# Substitutions in an Antibody Fv Against Quinol Monooxygenase YgiN

The target is quinol monooxygenase YgiN from Variovorax, and the sequence shown may be one domain of it.

Target sequence: MKRMIRYRLKADCVAENERLAAAVYEELRRVRPAGLRYATFRLDDGVSFVHLVSYEENTATDTLTSLASFKAFTAGVRDRCEDPPVTTELKEIGSYGFFDR

Starting antibody, heavy and light variable domains: VH: EVQLQESGPSLVKPSQTLSLTCSVTGDSITIDFWSWIRKFPGNKLEYMGYISYSGRTAYHPSLKSRISITRDTSKNQYYLQLNSVTTEDTATYYCASLTSGVWGAGTTVTVSS VL: DIVLTQSPATLSVTPGDSVSLSCRASQSLVWELHWYQQKSHESPRLLIKYIDQLESGIPSRFSGSGSGTDFTLSINSVETEDFGMYFCQQGLTRLPTFGGGTKLEIK

Modelled complex:
Amino acid sequence: MKRMIRYRLKADCVAENERLAAAVYEELRRVRPAGLRYATFRLDDGVSFVHLVSYEENTATDTLTSLASFKAFTAGVRDRCEDPPVTTELKEIGSYGFFDR
Amino acid sequence: EVQLQESGPSLVKPSQTLSLTCSVTGDSITIDFWSWIRKFPGNKLEYMGYISYSGRTAYHPSLKSRISITRDTSKNQYYLQLNSVTTEDTATYYCASLTSGVWGAGTTVTVSS
Amino acid sequence: DIVLTQSPATLSVTPGDSVSLSCRASQSLVWELHWYQQKSHESPRLLIKYIDQLESGIPSRFSGSGSGTDFTLSINSVETEDFGMYFCQQGLTRLPTFGGGTKLEIK
């Protein structure tokens, strides 16, 4: 399963969103869950964000959402947005250096 | 505590425009997304659209040709306008903040001759 | 369009029973699955946000779980005040959509 999530923040919420996202990556580095791949990008407009999420086959799909830091991130995400999150399903056509298949 | 209250006519004739007002108290409408949602007879819910804190709108594709959502920040109100109604538009109409999970009490609108 | 399919359509129980209500999405969801309760003549009440986050003021007998396409609202020891309609809502994948609902009624 591979998804892209894209949203646009209120300009004064960018620093808070990045702080909350950084906490997720701190927890991910400590917990090191198997089968999850996750990346977060800020676009060049300075306010739009893209998350990529991938679960390998037979990976528990609650791996990310069960993290305390991820729950803290999601709790206020809509309040931080000017354009709310949109999730798009991705079909992998190829990967190099990302998904290591 | 945020509260929402719908107001408008309970009866509208076919081909007319349905106009509803949502009055928001407890928070400024400039801090959230404000939605219109309707519940048809038989308990089917349909998301109609929203107006954002900055005034951007998005509408359900099936309604896009006849729906308009607007606001008046000085009155802390936002509005639904649905043109060219038919009997199929008979429903209970709610204003809501889906971000906070707070809905108005709903207003039932019957479209009938 | 994400279709949410709730089952069963009606669930008849005795107060004190524990129950599970199902919501299945036509596409995998990441985090934006929410649960509402609506009693007769009342507005919908948010119970659970983001799959399993209990809304403030909601009794702890309510819980949410699930991932991917399969989500569950659980009620541990149903009370008489819990009878009514329950529906799930997916977030803003394009626009929000709602499930058809499950009616929880006394047996």

All the structures and binding effects discussed here are calculated, and none has been measured.

1. We begin with a single substitution in the second heavy-chain CDR, Tyr53Arg, counting residues sequentially along each chain. It is predicted to boost binding by a large margin, and it becomes the running best. The starting antibody has no reliable modelled placement, so we can't say what heavy-chain Tyr53 does beforehand. Afterwards, heavy-chain Arg53 packs against the target's Lys10 and Glu82, and its side chain hydrogen-bonds to the backbone of target Arg78 and Cys81. It also sits near Lys10, which carries the same charge. A likely reason for the gain is that the long, polar arginine can pack and hydrogen-bond at once, outweighing that repulsion.

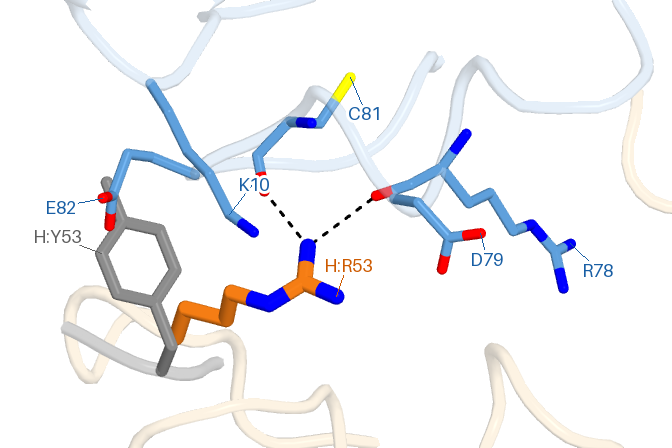
Heavy-chain Tyr53Arg, with the old side chain in gray, the new one in orange and target residues Lys10, Arg78, Asp79, Cys81 and Glu82 in blue; the old binder is laid onto the new pose. In every panel, a dashed line is a polar contact in that particular model; the text follows the consensus of the predictions, so the two can differ.

2. The next mutant combines heavy-chain Phe33Val in CDR1, heavy-chain Thr99Gly in CDR3 and light-chain Gly91Arg in CDR3. The predicted effect is strongly negative, so none of the three is kept. In the running best, heavy-chain Phe33 packs against the target's Cys81, Glu82, Asp83 and Pro84. Heavy-chain Thr99 makes only slight contact with target Arg78 and Asp79, and light-chain Gly91 has no lasting contact. The mutant has no trustworthy pose, so its new contacts are unknown. Valine is smaller than phenylalanine and not aromatic, which may cost packing, but the three substitutions can't be separated.

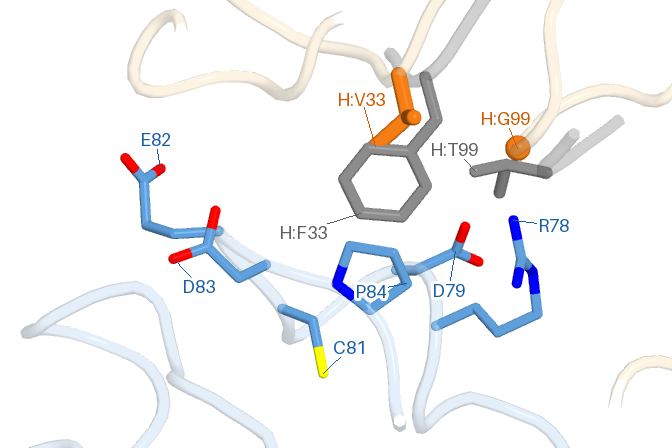
Heavy-chain Phe33Val and Thr99Gly, with target residues Arg78, Asp79, Cys81, Glu82, Asp83 and Pro84.

3. Now light-chain Gly91Asp, on its own. This mutant is a far poorer predicted binder, and the running best stands. That may surprise you, because light-chain Asp91 forms a salt bridge with the target's Arg78, where glycine had no steady contact. Elsewhere, though, heavy-chain Ser52 and Ser54 lose hydrogen bonds to target Asp83, and light-chain Gln27 loses one to target Arg3. Heavy-chain Arg56 also ends up close to target Arg8, which has the same charge. Perhaps the new charge pair doesn't repay those losses.

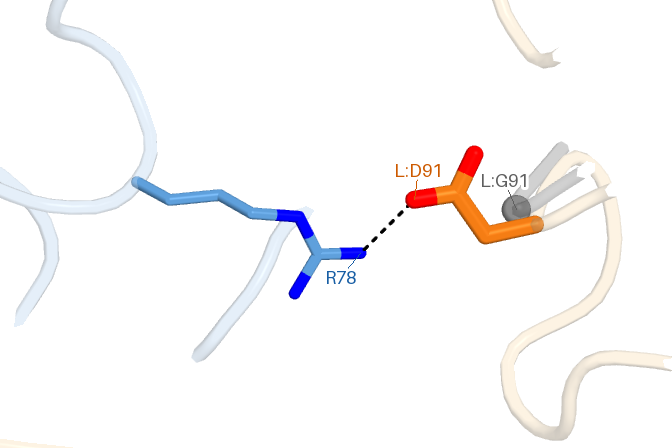
Light-chain Gly91Asp, with target residue Arg78.

4. Three substitutions come together here: heavy-chain Thr99Asn, and light-chain Val30Glu and Trp31Asn in CDR1. The combination is expected to enhance affinity, and all three are carried into the new running best. Heavy-chain Asn99 hydrogen-bonds to the target's Arg78 and Asp79, which threonine only grazed. Light-chain Val30 packed on target Met1, Arg3 and Val53; Glu30 instead forms a salt bridge with Arg3 and a hydrogen bond to Tyr55. Light-chain Trp31 gives up packing on target Ile5, Phe73, Thr74 and Pro85, while Asn31 packs on Thr65. Light-chain Thr93 gains hydrogen bonds to target Thr87. Placing a negative charge beside Arg3 plausibly helps, though no substitution is isolated.

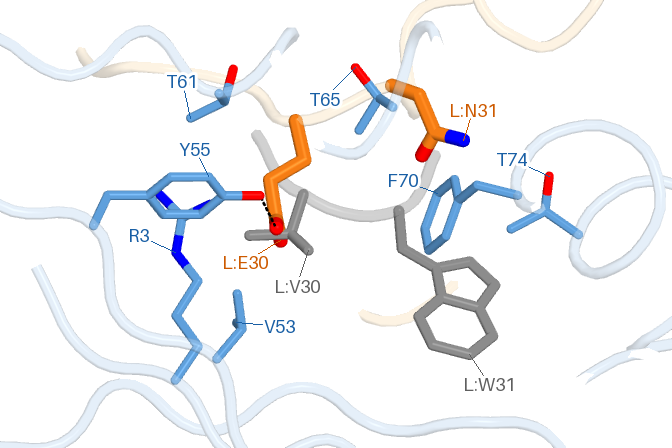
Light-chain Val30Glu and Trp31Asn, with target residues Arg3, Val53, Tyr55, Thr61, Thr65, Phe70 and Thr74.

5. This mutant carries heavy-chain Arg56Tyr in CDR2, light-chain Glu30Gln and light-chain Arg94Trp in CDR3. It is predicted to diminish binding severely, and the running best is unchanged. Each of the three replaced residues had a salt bridge: heavy-chain Arg56 with the target's Asp83, light-chain Glu30 with Arg3, and light-chain Arg94 with Glu89. Their uncharged replacements can't form these. Tyr56 and Gln30 make only weak contacts, while Trp94 packs on target Val86. Light-chain Glu32 does gain a salt bridge with target Arg78, but heavy-chain Arg53 loses its own with Asp79. The lost charge pairing is a reasonable explanation for the trio as a whole.

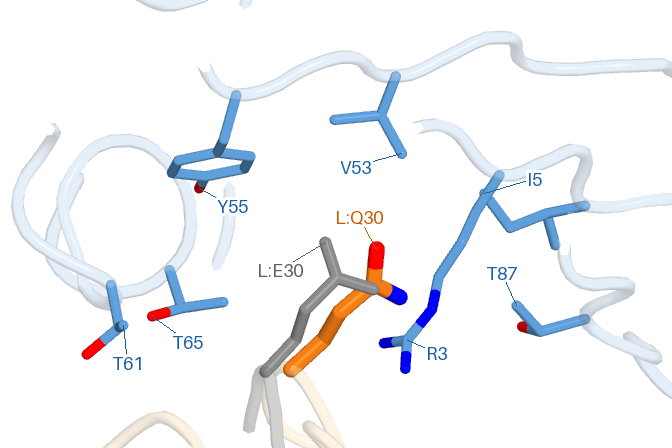
Light-chain Glu30Gln, with target residues Arg3, Ile5, Val53, Tyr55, Thr61, Thr65 and Thr87.

6. Next we have heavy-chain Phe33Val again, now with heavy-chain Ser52Asn in CDR2 and light-chain Ser28Leu in CDR1. Expected affinity is sharply reduced, and nothing is carried forward. Before the change, heavy-chain Phe33 packs across the target's Arg78, Cys81, Glu82, Asp83 and Pro84. Heavy-chain Ser52 hydrogen-bonds to Asp83, and the backbone of light-chain Ser28 hydrogen-bonds to Arg3. Without a dependable pose for the mutant, we can't tell which contacts survive. Reduced aromatic packing at heavy-chain 33 is again possible, but not isolated.

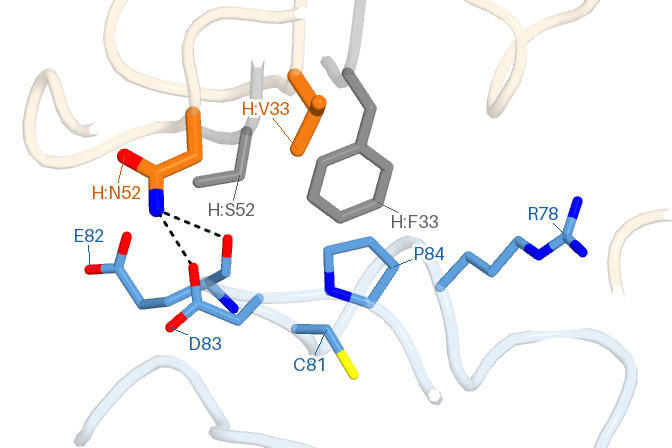
Heavy-chain Phe33Val and Ser52Asn, with target residues Arg78, Cys81, Glu82, Asp83 and Pro84.

7. Here heavy-chain Arg53Tyr restores the starting residue, alongside light-chain Glu30Gln and light-chain Leu92Phe in CDR3. The result is a much poorer predicted binder, so the running best holds. Heavy-chain Arg53 had been packing on the target's Lys10, Asp79 and Glu82, hydrogen-bonding to the backbone of Arg78 and Cys81, and pairing with Asp79. Light-chain Glu30 had its salt bridge with Arg3, and light-chain Leu92 packed on Arg78. The new pose is too uncertain to read. Removing two charged side chains that pair with the target may well contribute.

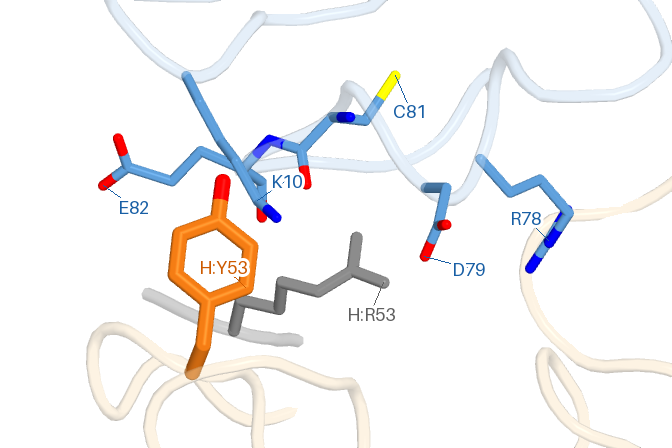
Heavy-chain Arg53Tyr, with target residues Lys10, Arg78, Asp79, Cys81 and Glu82.

8. All three substitutions now fall in the heavy chain: Phe33Trp, Tyr50Pro and Arg53Leu. The predicted effect is heavily negative, and all three are dropped. Heavy-chain Phe33 and Tyr50 both pack on the target's Pro84, and Phe33 reaches across to Arg78 as well. Heavy-chain Arg53 holds the polar contacts we have just described. Leucine's side chain can neither hydrogen-bond nor carry a charge, which may explain part of the loss. Once more the mutant lacks a confident pose, so the shares of Trp33 and Pro50 stay unknown.

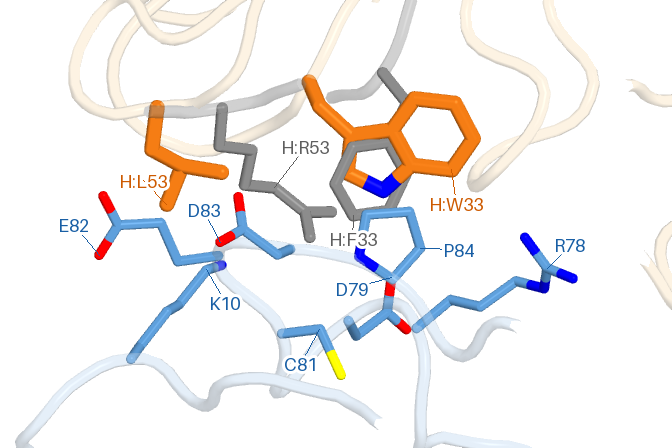
Heavy-chain Arg53Leu and Phe33Trp, with target residues Lys10, Arg78, Asp79, Cys81, Glu82, Asp83 and Pro84.

9. A single substitution follows, light-chain Glu30Phe. It is a poorer predicted binder, and glutamate stays in the running best. Light-chain Phe30 does find packing, on the target's Tyr55 and Thr65. It loses the salt bridge with Arg3 and the hydrogen bond to Tyr55, and heavy-chain Arg56 no longer packs on Asp83. The likely reason is that an uncharged aromatic ring can't replace glutamate's attraction to Arg3.

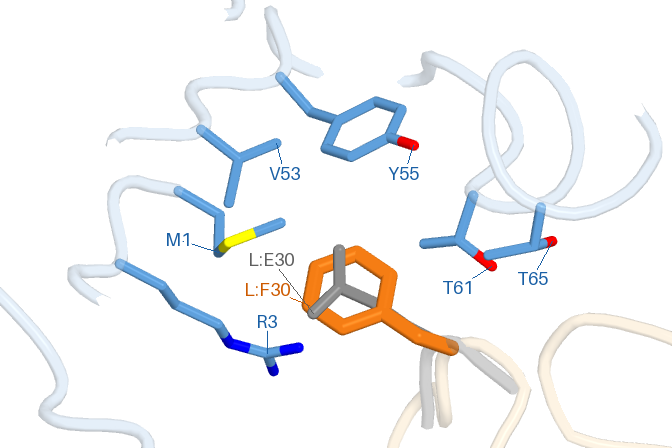
Light-chain Glu30Phe, with target residues Met1, Arg3, Val53, Tyr55, Thr61 and Thr65.

10. Light-chain Arg94Asp reverses a charge. The substitution is predicted to boost binding, and it enters the running best. Light-chain Arg94 had a salt bridge with the target's Glu89 and packed on Thr87, but it also sat near the like-charged Arg3. Asp94 packs on target Val86. Around it, light-chain Glu32 gains a salt bridge with Arg78, the backbone of light-chain Gly91 hydrogen-bonds to Arg78, and light-chain Leu92 pairs backbone to backbone with Thr87. Relief from Arg3's repulsion may help, though the contacts at position 94 don't fully account for the gain.

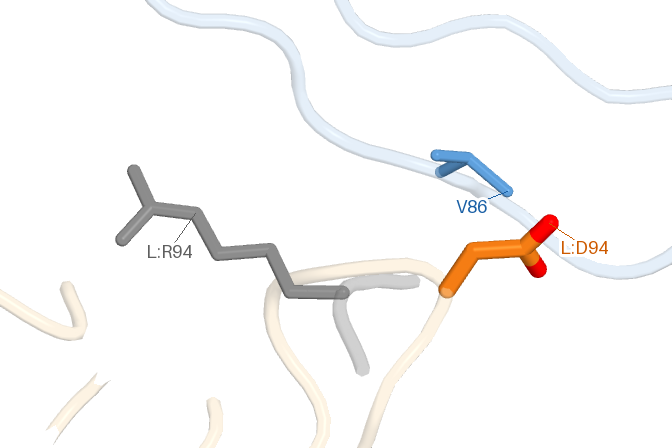
Light-chain Arg94Asp, with target residue Val86 and the old binder laid onto the new pose.

11. Heavy-chain Ser52Asn returns, this time alone. It is expected to reduce affinity greatly, and serine remains. Heavy-chain Ser52 hydrogen-bonds to the target's Asp83 and to the backbone of Glu82; Asn52 makes only faint contact with Asp83. Nearby, heavy-chain Tyr50 loses its packing on Pro84, and Arg53 loses packing on Lys10 and Asp79. Asparagine is polar too, so the bulkier side chain may simply fit less well here.

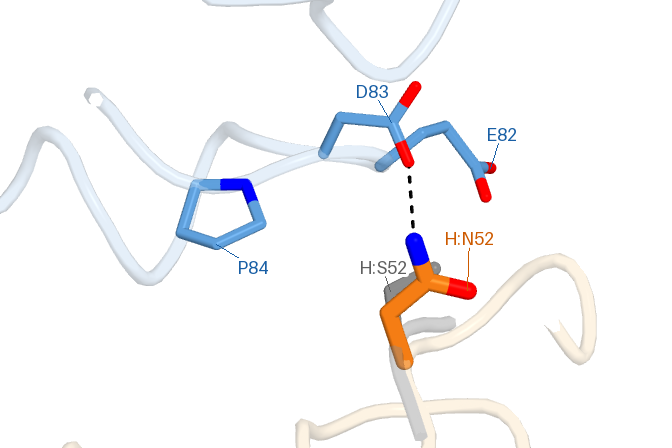
Heavy-chain Ser52Asn, with target residues Glu82, Asp83 and Pro84.

12. The same position takes a greasy side chain in heavy-chain Ser52Ile. This mutant, too, is a far poorer predicted binder, and the running best doesn't move. Heavy-chain Ile52 packs on the target's Asp83, but both serine hydrogen bonds are gone. Heavy-chain Phe33 also loses its packing on Arg78, Cys81 and Glu82. An isoleucine side chain can't hydrogen-bond, which plausibly makes it a poor partner for a charged aspartate.

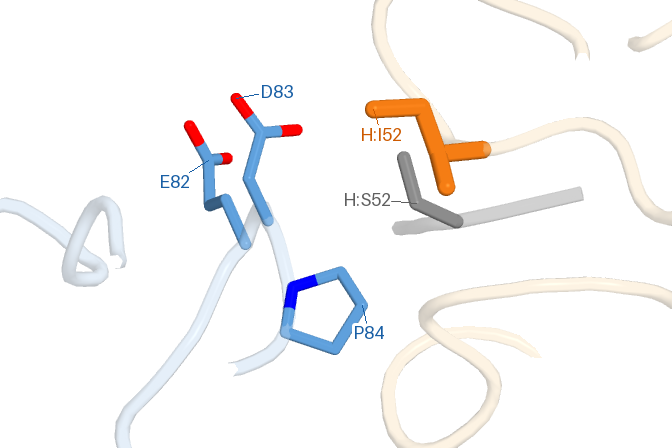
Heavy-chain Ser52Ile, with target residues Glu82, Asp83 and Pro84.

13. Three light-chain substitutions arrive together: Glu55Gln in CDR2, and Gly91Asp and Pro96Tyr in CDR3. The predicted effect is positive, and the trio becomes part of the running best. Light-chain Asp91 keeps the backbone hydrogen bond to the target's Arg78 and adds packing and a salt bridge. Light-chain Tyr96 hydrogen-bonds to Arg78, where proline had no steady contact. Position 55 touches nothing consistently, before or after. Heavy-chain Arg53 loses its salt bridge with Asp79. Extra polar contact with Arg78 probably helps, but Gly91Asp alone did badly in an earlier background, so its value seems to depend on context.

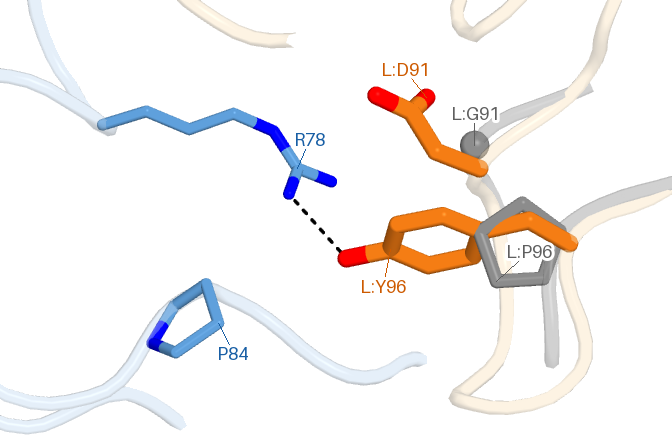
Light-chain Gly91Asp and Pro96Tyr, with target residues Arg78 and Pro84.

14. Back at heavy-chain position 52, we try Ser52Thr. Predicted binding is essentially unchanged, and serine is retained. Heavy-chain Thr52 keeps the hydrogen bond to the target's Asp83 and adds packing on Asp83 and Pro84. Threonine has a hydroxyl group, as serine does, which may be why it is tolerated. The added packing brings no clear predicted benefit.

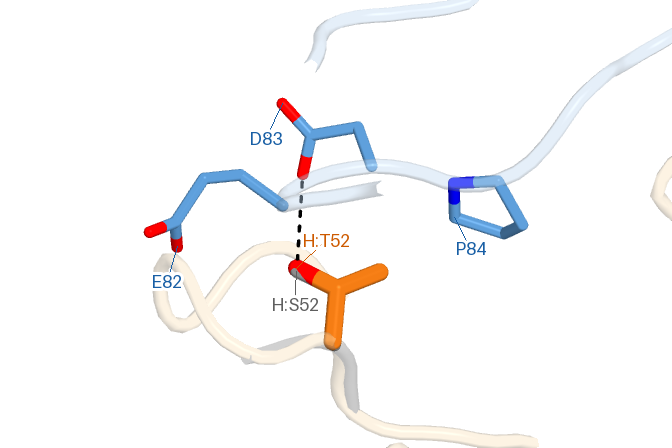
Heavy-chain Ser52Thr, with target residues Glu82, Asp83 and Pro84.

15. This mutant joins heavy-chain Phe33Tyr with light-chain Glu30Asp and Asp94Phe. It is a poorer predicted binder, and none of the three is adopted. Heavy-chain Tyr33 gains a side-chain hydrogen bond to the backbone of the target's Arg78, yet keeps packing only on Asp83 and Pro84. Light-chain Asp30 retains the salt bridge with Arg3 but loses contact with Tyr55, perhaps because aspartate is shorter. Light-chain Phe94 has no steady contact, whereas Asp94 packed on Val86. The blame can't be divided among them.

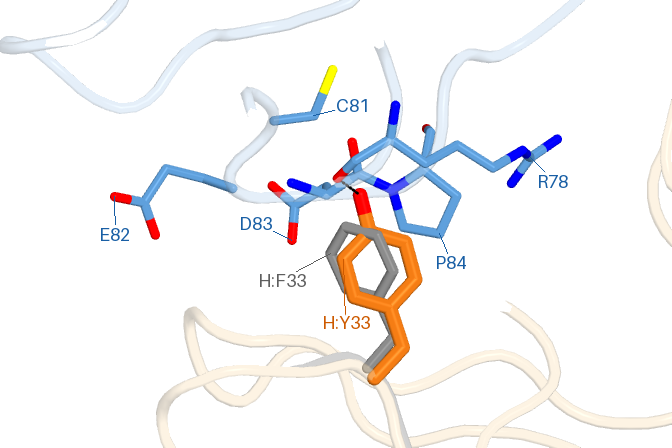
Heavy-chain Phe33Tyr, with target residues Arg78, Cys81, Glu82, Asp83 and Pro84.

The overall best is the mutant that added light-chain Glu55Gln, Gly91Asp and Pro96Tyr, and it is a far better predicted binder than the starting antibody.

Final antibody, heavy and light variable domains: VH: EVQLQESGPSLVKPSQTLSLTCSVTGDSITIDFWSWIRKFPGNKLEYMGYISRSGRTAYHPSLKSRISITRDTSKNQYYLQLNSVTTEDTATYYCASLNSGVWGAGTTVTVSS VL: DIVLTQSPATLSVTPGDSVSLSCRASQSLENELHWYQQKSHESPRLLIKYIDQLQSGIPSRFSGSGSGTDFTLSINSVETEDFGMYFCQQDLTDLYTFGGGTKLEIK

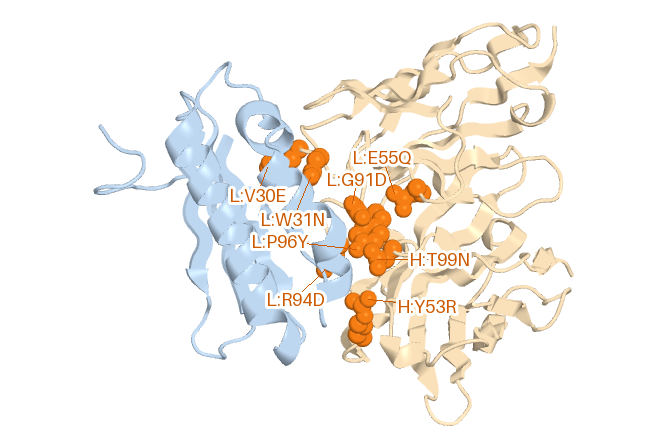
The whole final complex, with the target in pale blue, the binder in pale orange and the side chains that differ from the start as orange spheres.

So what does this target want from a binder? On the heavy chain, the predictions favor arginine at 53, where it beats tyrosine in a direct comparison and works the target's stretch from Arg78 to Glu82. Position 52 wants a small side chain with a hydroxyl group facing Asp83: serine and threonine score alike, while asparagine and isoleucine are each strongly disfavored. Phenylalanine at 33 packs broadly, and valine, tryptophan and tyrosine appear only in losing combinations, so keeping it is sensible but not proven.

On the light chain, the predictions favor glutamate at 30, facing Arg3 and Tyr55. Phenylalanine is worse there by itself; glutamine and aspartate lose only in company. At 94, aspartate is preferred to arginine, while tryptophan and phenylalanine are untested alone. Around Arg78, aspartate at 91 and tyrosine at 96 look useful together, but aspartate at 91 shouldn't be assumed to help in every background.

The things to avoid are giving up charge pairs with Arg3, placing bulk or grease at heavy-chain 52, and judging a substitution by its new contact alone, since losses elsewhere can accompany it.